Substitutions in a minibinder against a Burkholderiales carrier domain-containing protein

The target is a carrier domain-containing protein from Burkholderiales.

Target sequence: MSQERFKKVCEAFQSAFGTDPGAIRENSEPGDIPGWDSLGHVRLVAELEQVFGTSFEVDEVMEMEDISAILRLLAAKGY

Starting binder sequence: SAGWERLFAMFKDHMDRVIRSGRPPPPSTVENIRLTAQLFRRNLGESPRVRELYDEIVSILREAAKEPEFAALLPVANE

A model of the two together, with the target as the first chain:
Amino acid sequence: MSQERFKKVCEAFQSAFGTDPGAIRENSEPGDIPGWDSLGHVRLVAELEQVFGTSFEVDEVMEMEDISAILRLLAAKGY
Amino acid sequence: SAGWERLFAMFKDHMDRVIRSGRPPPPSTVENIRLTAQLFRRNLGESPRVRELYDEIVSILREAAKEPEFAALLPVANE
């Protein structure tokens, strides 16, 4: 797992929800992190787009079921 | 595609809970609703189905905004 990729993902969570980086685990999913609910998910995606300089297709957005899934998707996209 | 249907279902479910609460949504919730609507809007050219779902989102927001508690949703619907 890229340390830089994980750090950038944590930055997106901080921006979207104010999440403490120390509270983020690879197996964290919606409901584990305050603010990460169905509407909050779209906000998280917008922050991820900003941090990584990319955009996500709707099917990719729906695949982001936990932090590990987000990391795998980013790796597959070359980030 | 199935991703757009799933995203709409999530939006509808959350909106039903917001409306049922009877309380004005906080600014952060209004912003998350706006971001969700914008995701559909920027993809209207993908298929007639995305346009149908976006029109339904707008209809839901306008109907909700008839109540004073949800008046903040009207500008979102008009974007």
């Amino acid at each position: 797992m890229s340390q830089e990729r994980f750090k950038k993902v944590c930055e997106a969570f901080q921006s979207a929800f104010g999440t403490d980086p120390g509270a983020i685990r690879e197996n964290s999913e919606p409901g584990d992190i305050p603010g990460w609910d169905s509407l909050g998910h779209v906000r998280l995606v917008a922050e991820l787009e900003q941090v990584f300089g990319t955009s996500f297709e709707v099917d990719e957005v729906m695949e982001m079921e936990d932090i590990s899934a987000i990391l795998r998707l980013l790796a597959a996209k070359g980030y | 595609s199935a991703g757009w249907e799933r995203l709409f279902a999530m939006f509808k479910d959350h909106m039903d809970r917001v409306i049922r609460s009877g309380r004005p949504p906080p600014p952060s919730t209004v912003e998350n609703i706006r971001l969700t609507a914008q995701l559909f809007r920027r993809n209207l050219g993908e298929s007639p189905r995305v346009r149908e779902l976006y029109d339904e989102i707008v209809s839901i927001l306008r109907e909700a905004a008839k109540e004073p508690e949800f008046a903040a949703l009207l500008p979102v619907a008009n974007e």

All structures and binding effects described here are computed predictions, and none is an experimental measurement.

Trial 1. Tyrosine in place of binder Thr36 is predicted to weaken binding relative to the starting design, which remains the template, the best design so far. The threonine, in helix 2, only grazes target Leu39 and Val42. With tyrosine the model cannot place the binder reliably, perhaps because the ring needs more room than this site offers.

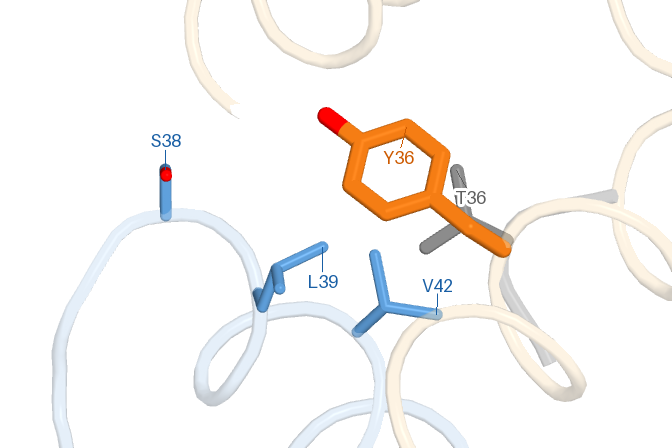
Tyrosine (orange) in place of binder Thr36 (gray), with target Ser38, Leu39 and Val42 in blue. Each close-up shows one of several predicted models, with close polar atoms joined by dashes; the discussion ignores those that don't recur across predictions.

Trial 2. With methionine in place of Arg6, in the binder's first helix, predicted affinity is lower. The arginine lies against target Met62, and although methionine could in principle make a similar nonpolar contact, the variant has no dependable docked structure. The charged end of arginine may therefore matter too.

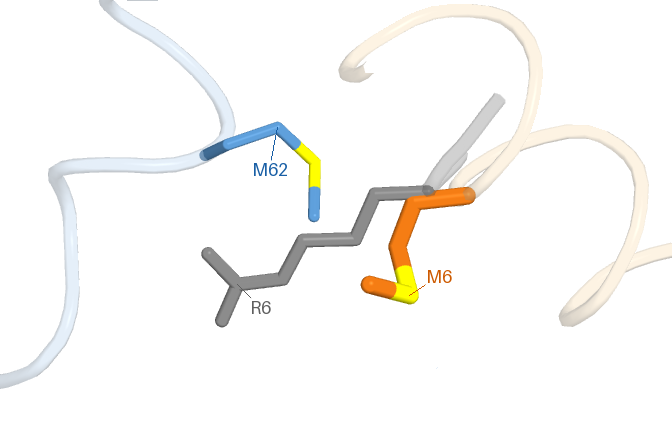
Methionine in place of binder Arg6, with target Met62.

Trial 3. Lysine in place of Ser1 makes a poorer predicted binder. The serine, at the binder's amino terminus, makes only slight contact with target Val58 and Asp59. A lysine might be expected to pair with that aspartate, but the modelled complex is too uncertain to show such a pair or explain the loss.

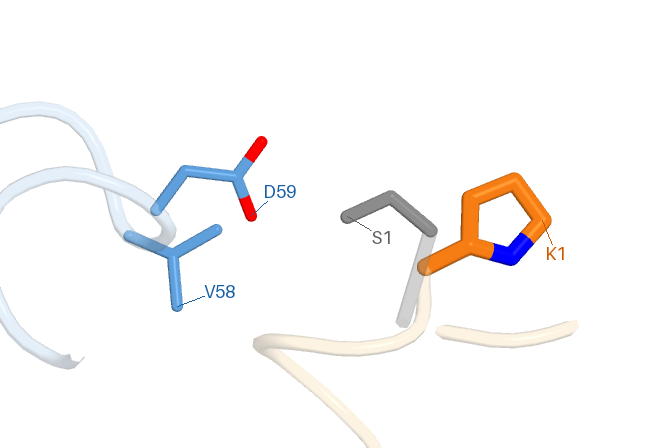
Lysine in place of binder Ser1, with target Val58 and Asp59.

Trial 4. Isoleucine in place of binder Thr36 reduces predicted binding. The threonine's light contact with target Leu39 and Val42 gives way to an uncertain placement of the binder. Isoleucine keeps threonine's branched shape but is larger and has no hydroxyl, and either difference could be responsible.

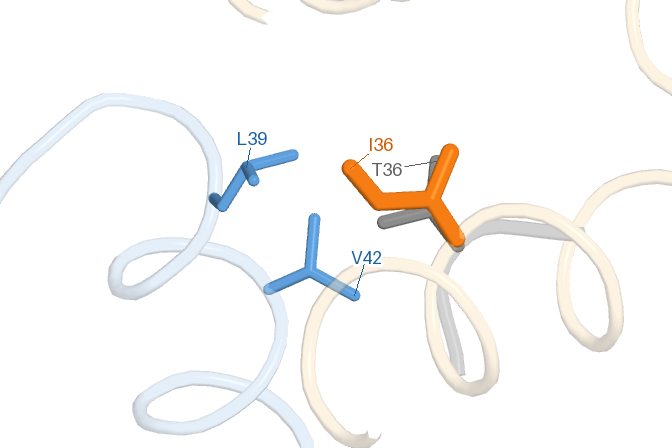
Isoleucine in place of binder Thr36, with target Leu39 and Val42.

Trial 5. Methionine in place of His14, in binder helix 1, leaves predicted binding about the same. Both side chains rest against target Leu39, but methionine loses the histidine's hydrogen bond to target Ser38. Binder Asn32 meanwhile gives up its contact with target Arg43 and gains a hydrogen bond to the backbone of target Leu39. These changes may offset each other, and the template keeps histidine.

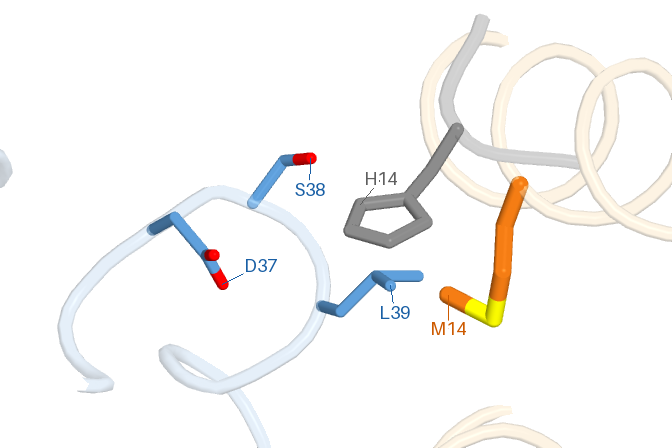
Methionine in place of binder His14, with target Asp37, Ser38 and Leu39.

Trial 6. With valine in place of binder Arg6, the design is less likely to bind, by the model. No reliable complex emerges to show what becomes of the contact with target Met62. Since a long and a short nonpolar replacement both fall behind, hydrophobicity alone seems unable to stand in for arginine.

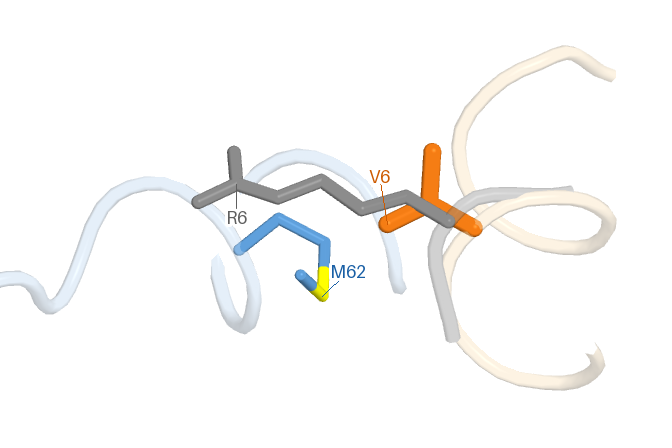
Valine in place of binder Arg6, with target Met62.

Trial 7. Aspartate in place of Asn32, in binder helix 2, is predicted to strengthen binding greatly. The asparagine sits against target Leu39 and Arg43. Aspartate, almost the same size, keeps the leucine contact and forms a salt bridge with the arginine, a likely source of the gain. Elsewhere, binder Ser1 and Arg17 gain hydrogen bonds to target Asp59 and Ser38 respectively, and binder Thr36 settles against target Leu39. This design becomes the template.

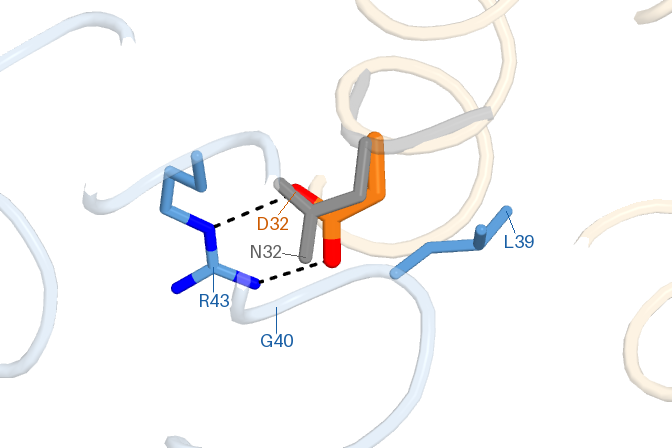
Aspartate in place of binder Asn32, with target Leu39, Gly40 and Arg43.

Trial 8. With arginine in place of Ile33, in binder helix 2, predicted affinity is much lower. The isoleucine only brushes target Leu39, yet the variant cannot be docked with any certainty. A long, charged side chain may be unwelcome beside that leucine, or it may disturb the binder's own packing.

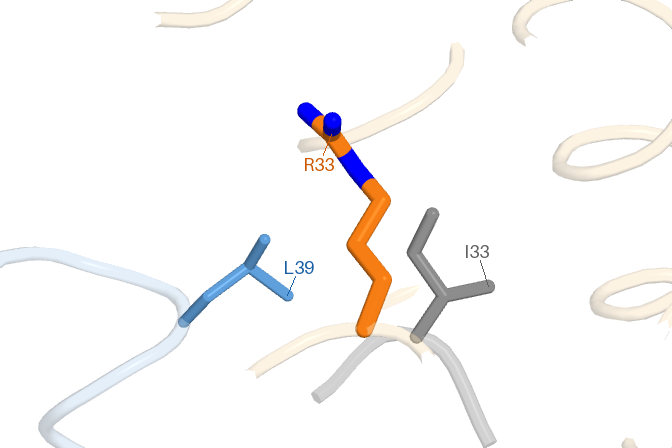
Arginine in place of binder Ile33, with target Leu39.

Trial 9. Arginine in place of binder Glu67 leaves predicted affinity essentially unchanged and is not carried forward. Neither residue makes lasting contact with the target from this loop, which probably explains why reversing the charge matters so little.

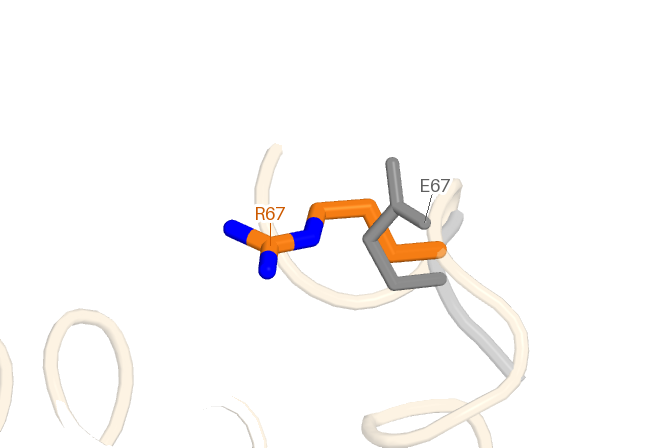
Arginine in place of binder Glu67, with no target residue near enough to be drawn.

Trial 10. Tyrosine in place of the binder's own Leu39, in helix 2, makes a much better predicted binder. The leucine has no persistent contact with the target. Tyrosine reaches across to lie against target Val58 and hydrogen-bond to the backbone of target Phe56 and Val58. Its ring and hydroxyl appear well suited to a site that combines nonpolar surface with available backbone groups, enough to outweigh a lost hydrogen bond from the backbone of binder Gly3 to target Asp59. The template now carries Asp32 and Tyr39.

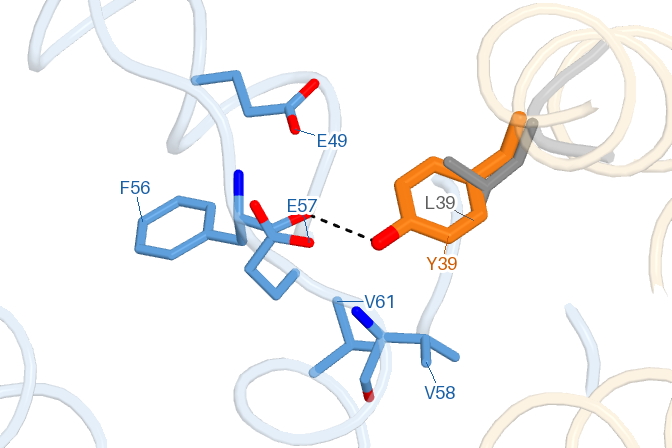
Tyrosine in place of binder Leu39, with target Glu49, Phe56, Glu57, Val58 and Val61.

Trial 11. Phenylalanine in place of Leu35, in binder helix 2, sharply reduces predicted binding. Both residues contact target Arg43 and Ala46, but in the variant binder Asp32 lies close to target Asp37. The bulkier ring may shift the helix enough for these negative charges to repel each other.

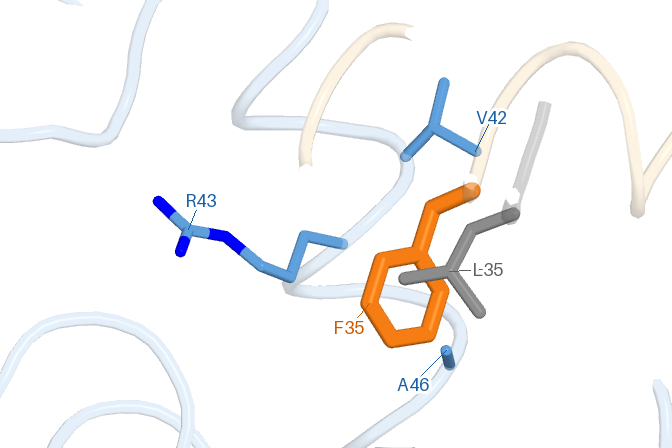
Phenylalanine in place of binder Leu35, with target Val42, Arg43 and Ala46.

Trial 12. With glutamate in place of Ser28, in binder helix 2, the design is about as likely to bind, by the model. The serine scarcely reaches target Arg43, whereas glutamate lies along it and forms a salt bridge. That arginine already pairs with binder Asp32, so another acidic partner may have little to add. The template keeps serine.

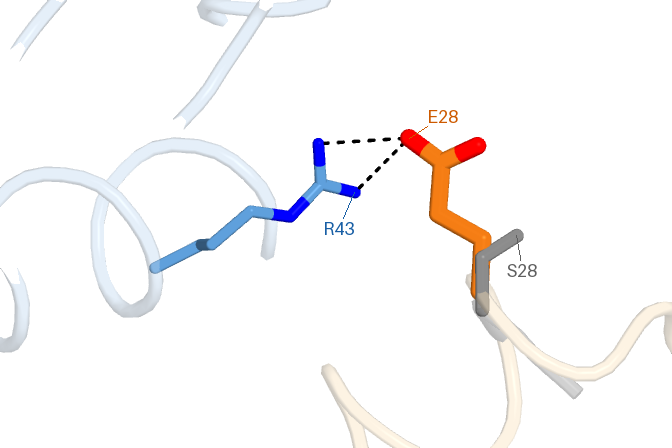
Glutamate in place of binder Ser28, with target Arg43.

Trial 13. Asparagine in place of Leu7, in binder helix 1, is predicted to weaken binding severely. The leucine makes a hydrophobic contact with target Met62, and with asparagine the model finds no convincing way for the proteins to meet. A shorter, polar amide is probably a poor partner for this nonpolar surface.

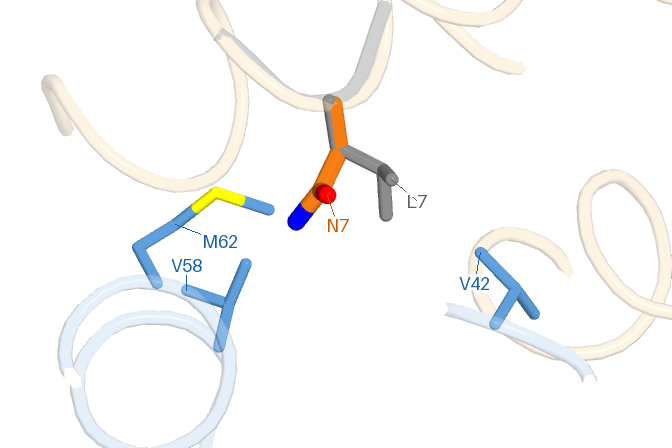
Asparagine in place of binder Leu7, with the variant laid onto the template's pose beside target Val42, Val58 and Met62.

Trial 14. With valine in place of binder Thr36, predicted affinity is far lower. Valine keeps the contact with target Leu39 and adds contact with target Val42, while binder His14 loses its hydrogen bond to target Ser38. That bond is also lost in trial 5 without a net cost, so the contacts do not fully explain the drop. Valine is close to threonine in size, and together with the tyrosine and isoleucine results this suggests a preference for a small side chain bearing a hydroxyl.

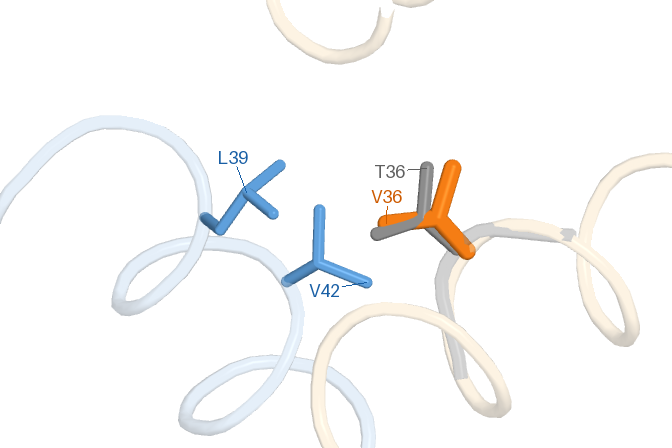
Valine in place of binder Thr36, with target Leu39 and Val42.

Trial 15. Glutamine in place of binder Tyr39 gives a much poorer predicted binder. Glutamine merely skims target Val42, losing the tyrosine's backbone hydrogen bonds to target Phe56 and Val58 and its packing against Val58. The salt bridge from binder Arg42 to target Glu49 also goes, although binder Gly3 regains its bond to target Asp59. Hydrogen-bonding ability seems insufficient without tyrosine's reach and ring.

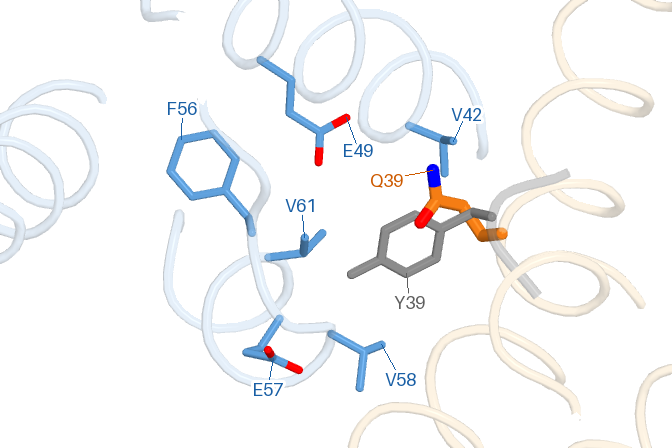
Glutamine in place of binder Tyr39, with target Val42, Glu49, Phe56, Glu57, Val58 and Val61.

Trial 16. Phenylalanine in place of Trp4, in binder helix 1, makes no appreciable difference to predicted binding. Either ring covers target Val58, so the smaller aromatic appears adequate. Binder Tyr39 gains contact with target Val61, while binder Ser1 loses its hydrogen bond to target Asp59 and binder Met10 its contact with target Met62. Tryptophan stays in the template.

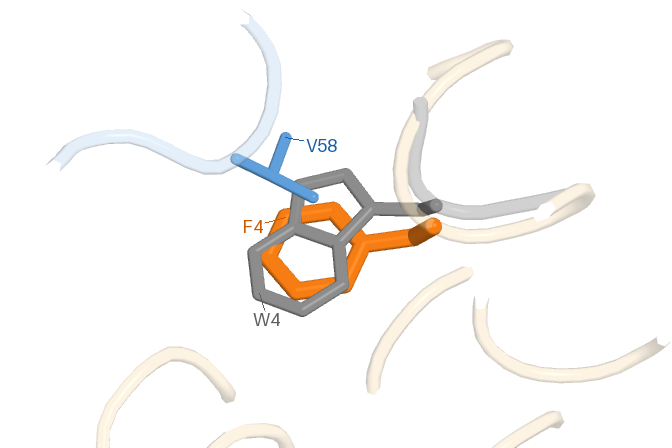
Phenylalanine in place of binder Trp4, with target Val58.

Trial 17. With glutamate in place of Arg17, in binder helix 1, predicted affinity is about level, and the template stands. The arginine hydrogen-bonds to target Ser38, whereas glutamate makes no consistent contact with the target. That bond evidently contributes little, perhaps because binder His14 also engages the serine.

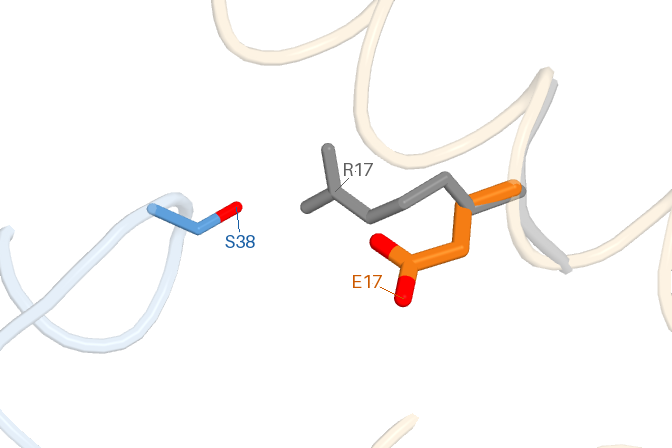
Glutamate in place of binder Arg17, with target Ser38.

Trial 18. Isoleucine in place of binder His14 makes the design far less likely to bind, by the model. Isoleucine touches target Ser38 and Leu39 but cannot make the histidine's hydrogen bond to the serine. Methionine also lacks that bond and is tolerated in trial 5, so its loss is at most part of the explanation. Isoleucine's branched shape may fit less well, or the current template may depend more on histidine than the starting design does.

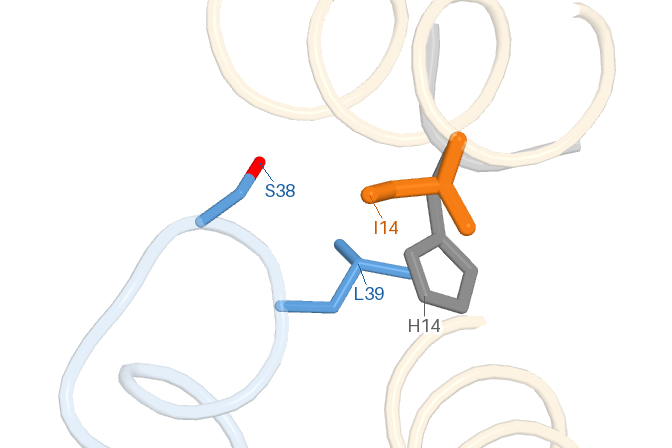
Isoleucine in place of binder His14, with target Ser38 and Leu39.

Trial 19. With histidine in place of binder Tyr39, predicted binding is greatly reduced. Histidine makes only a glancing contact with target Glu49, and the interactions with target Phe56 and Val58 disappear. As with glutamine, binder Gly3 recovers its bond to target Asp59 and binder Arg42 loses its salt bridge to target Glu49. Although aromatic and polar, histidine is probably too short to reach the backbone that tyrosine engages.

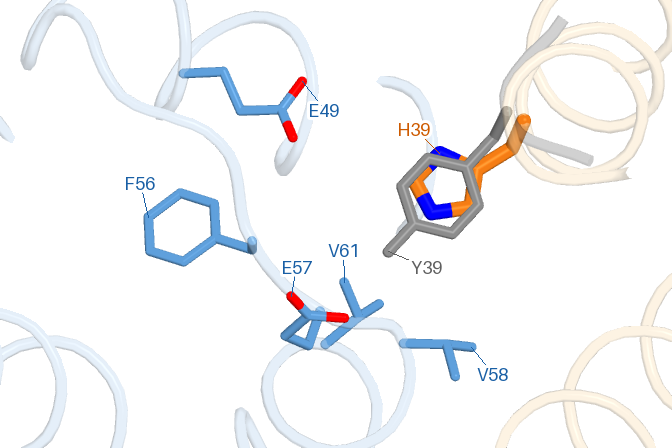
Histidine in place of binder Tyr39, with target Glu49, Phe56, Glu57, Val58 and Val61.

The best design overall is the template from trial 10, with aspartate in place of Asn32 and tyrosine in place of Leu39. Its predicted affinity is much higher than that of the starting design, and its interface is modelled with confidence.

Final binder sequence: SAGWERLFAMFKDHMDRVIRSGRPPPPSTVEDIRLTAQYFRRNLGESPRVRELYDEIVSILREAAKEPEFAALLPVANE

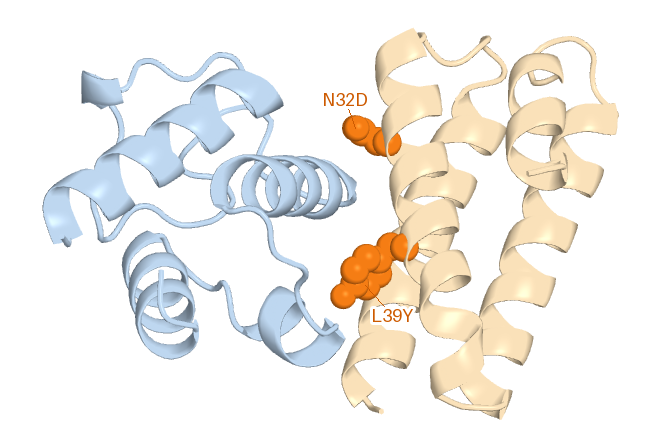
The whole final complex, with the target in pale blue, the binder in pale orange and the substituted side chains, Asp32 and Tyr39, as orange spheres.

Against this target, the predictions favor a binder whose second helix offers a short acidic side chain at position 32 to pair with target Arg43, and tyrosine at position 39 to reach the backbone of target Phe56 and Val58. Between them, they favor isoleucine at 33, leucine at 35 against target Arg43 and Ala46, and threonine at 36 against target Leu39. Binder Arg42 pairs with target Glu49, and binder Glu46 sits near the like-charged target Glu57, but neither position is tested.

On the first helix, the predictions favor an aromatic ring at position 4 against target Val58, arginine at 6 and leucine at 7 against target Met62, and histidine at 14 beside target Ser38 and Leu39, though methionine is tolerated there in the starting design. The untested binder Met10 adds packing against target Ser38 and Met62, and serine is preferred to lysine at the amino terminus.

By the model, the binder substitutions to avoid are nonpolar residues at 6, a polar amide at 7, isoleucine at 14, arginine at 33, a bulky ring at 35, larger or purely nonpolar residues at 36, and shorter replacements for tyrosine at 39. Reversing the charge at 17 or 67, or giving target Arg43 another acidic partner at 28, brings no predicted gain.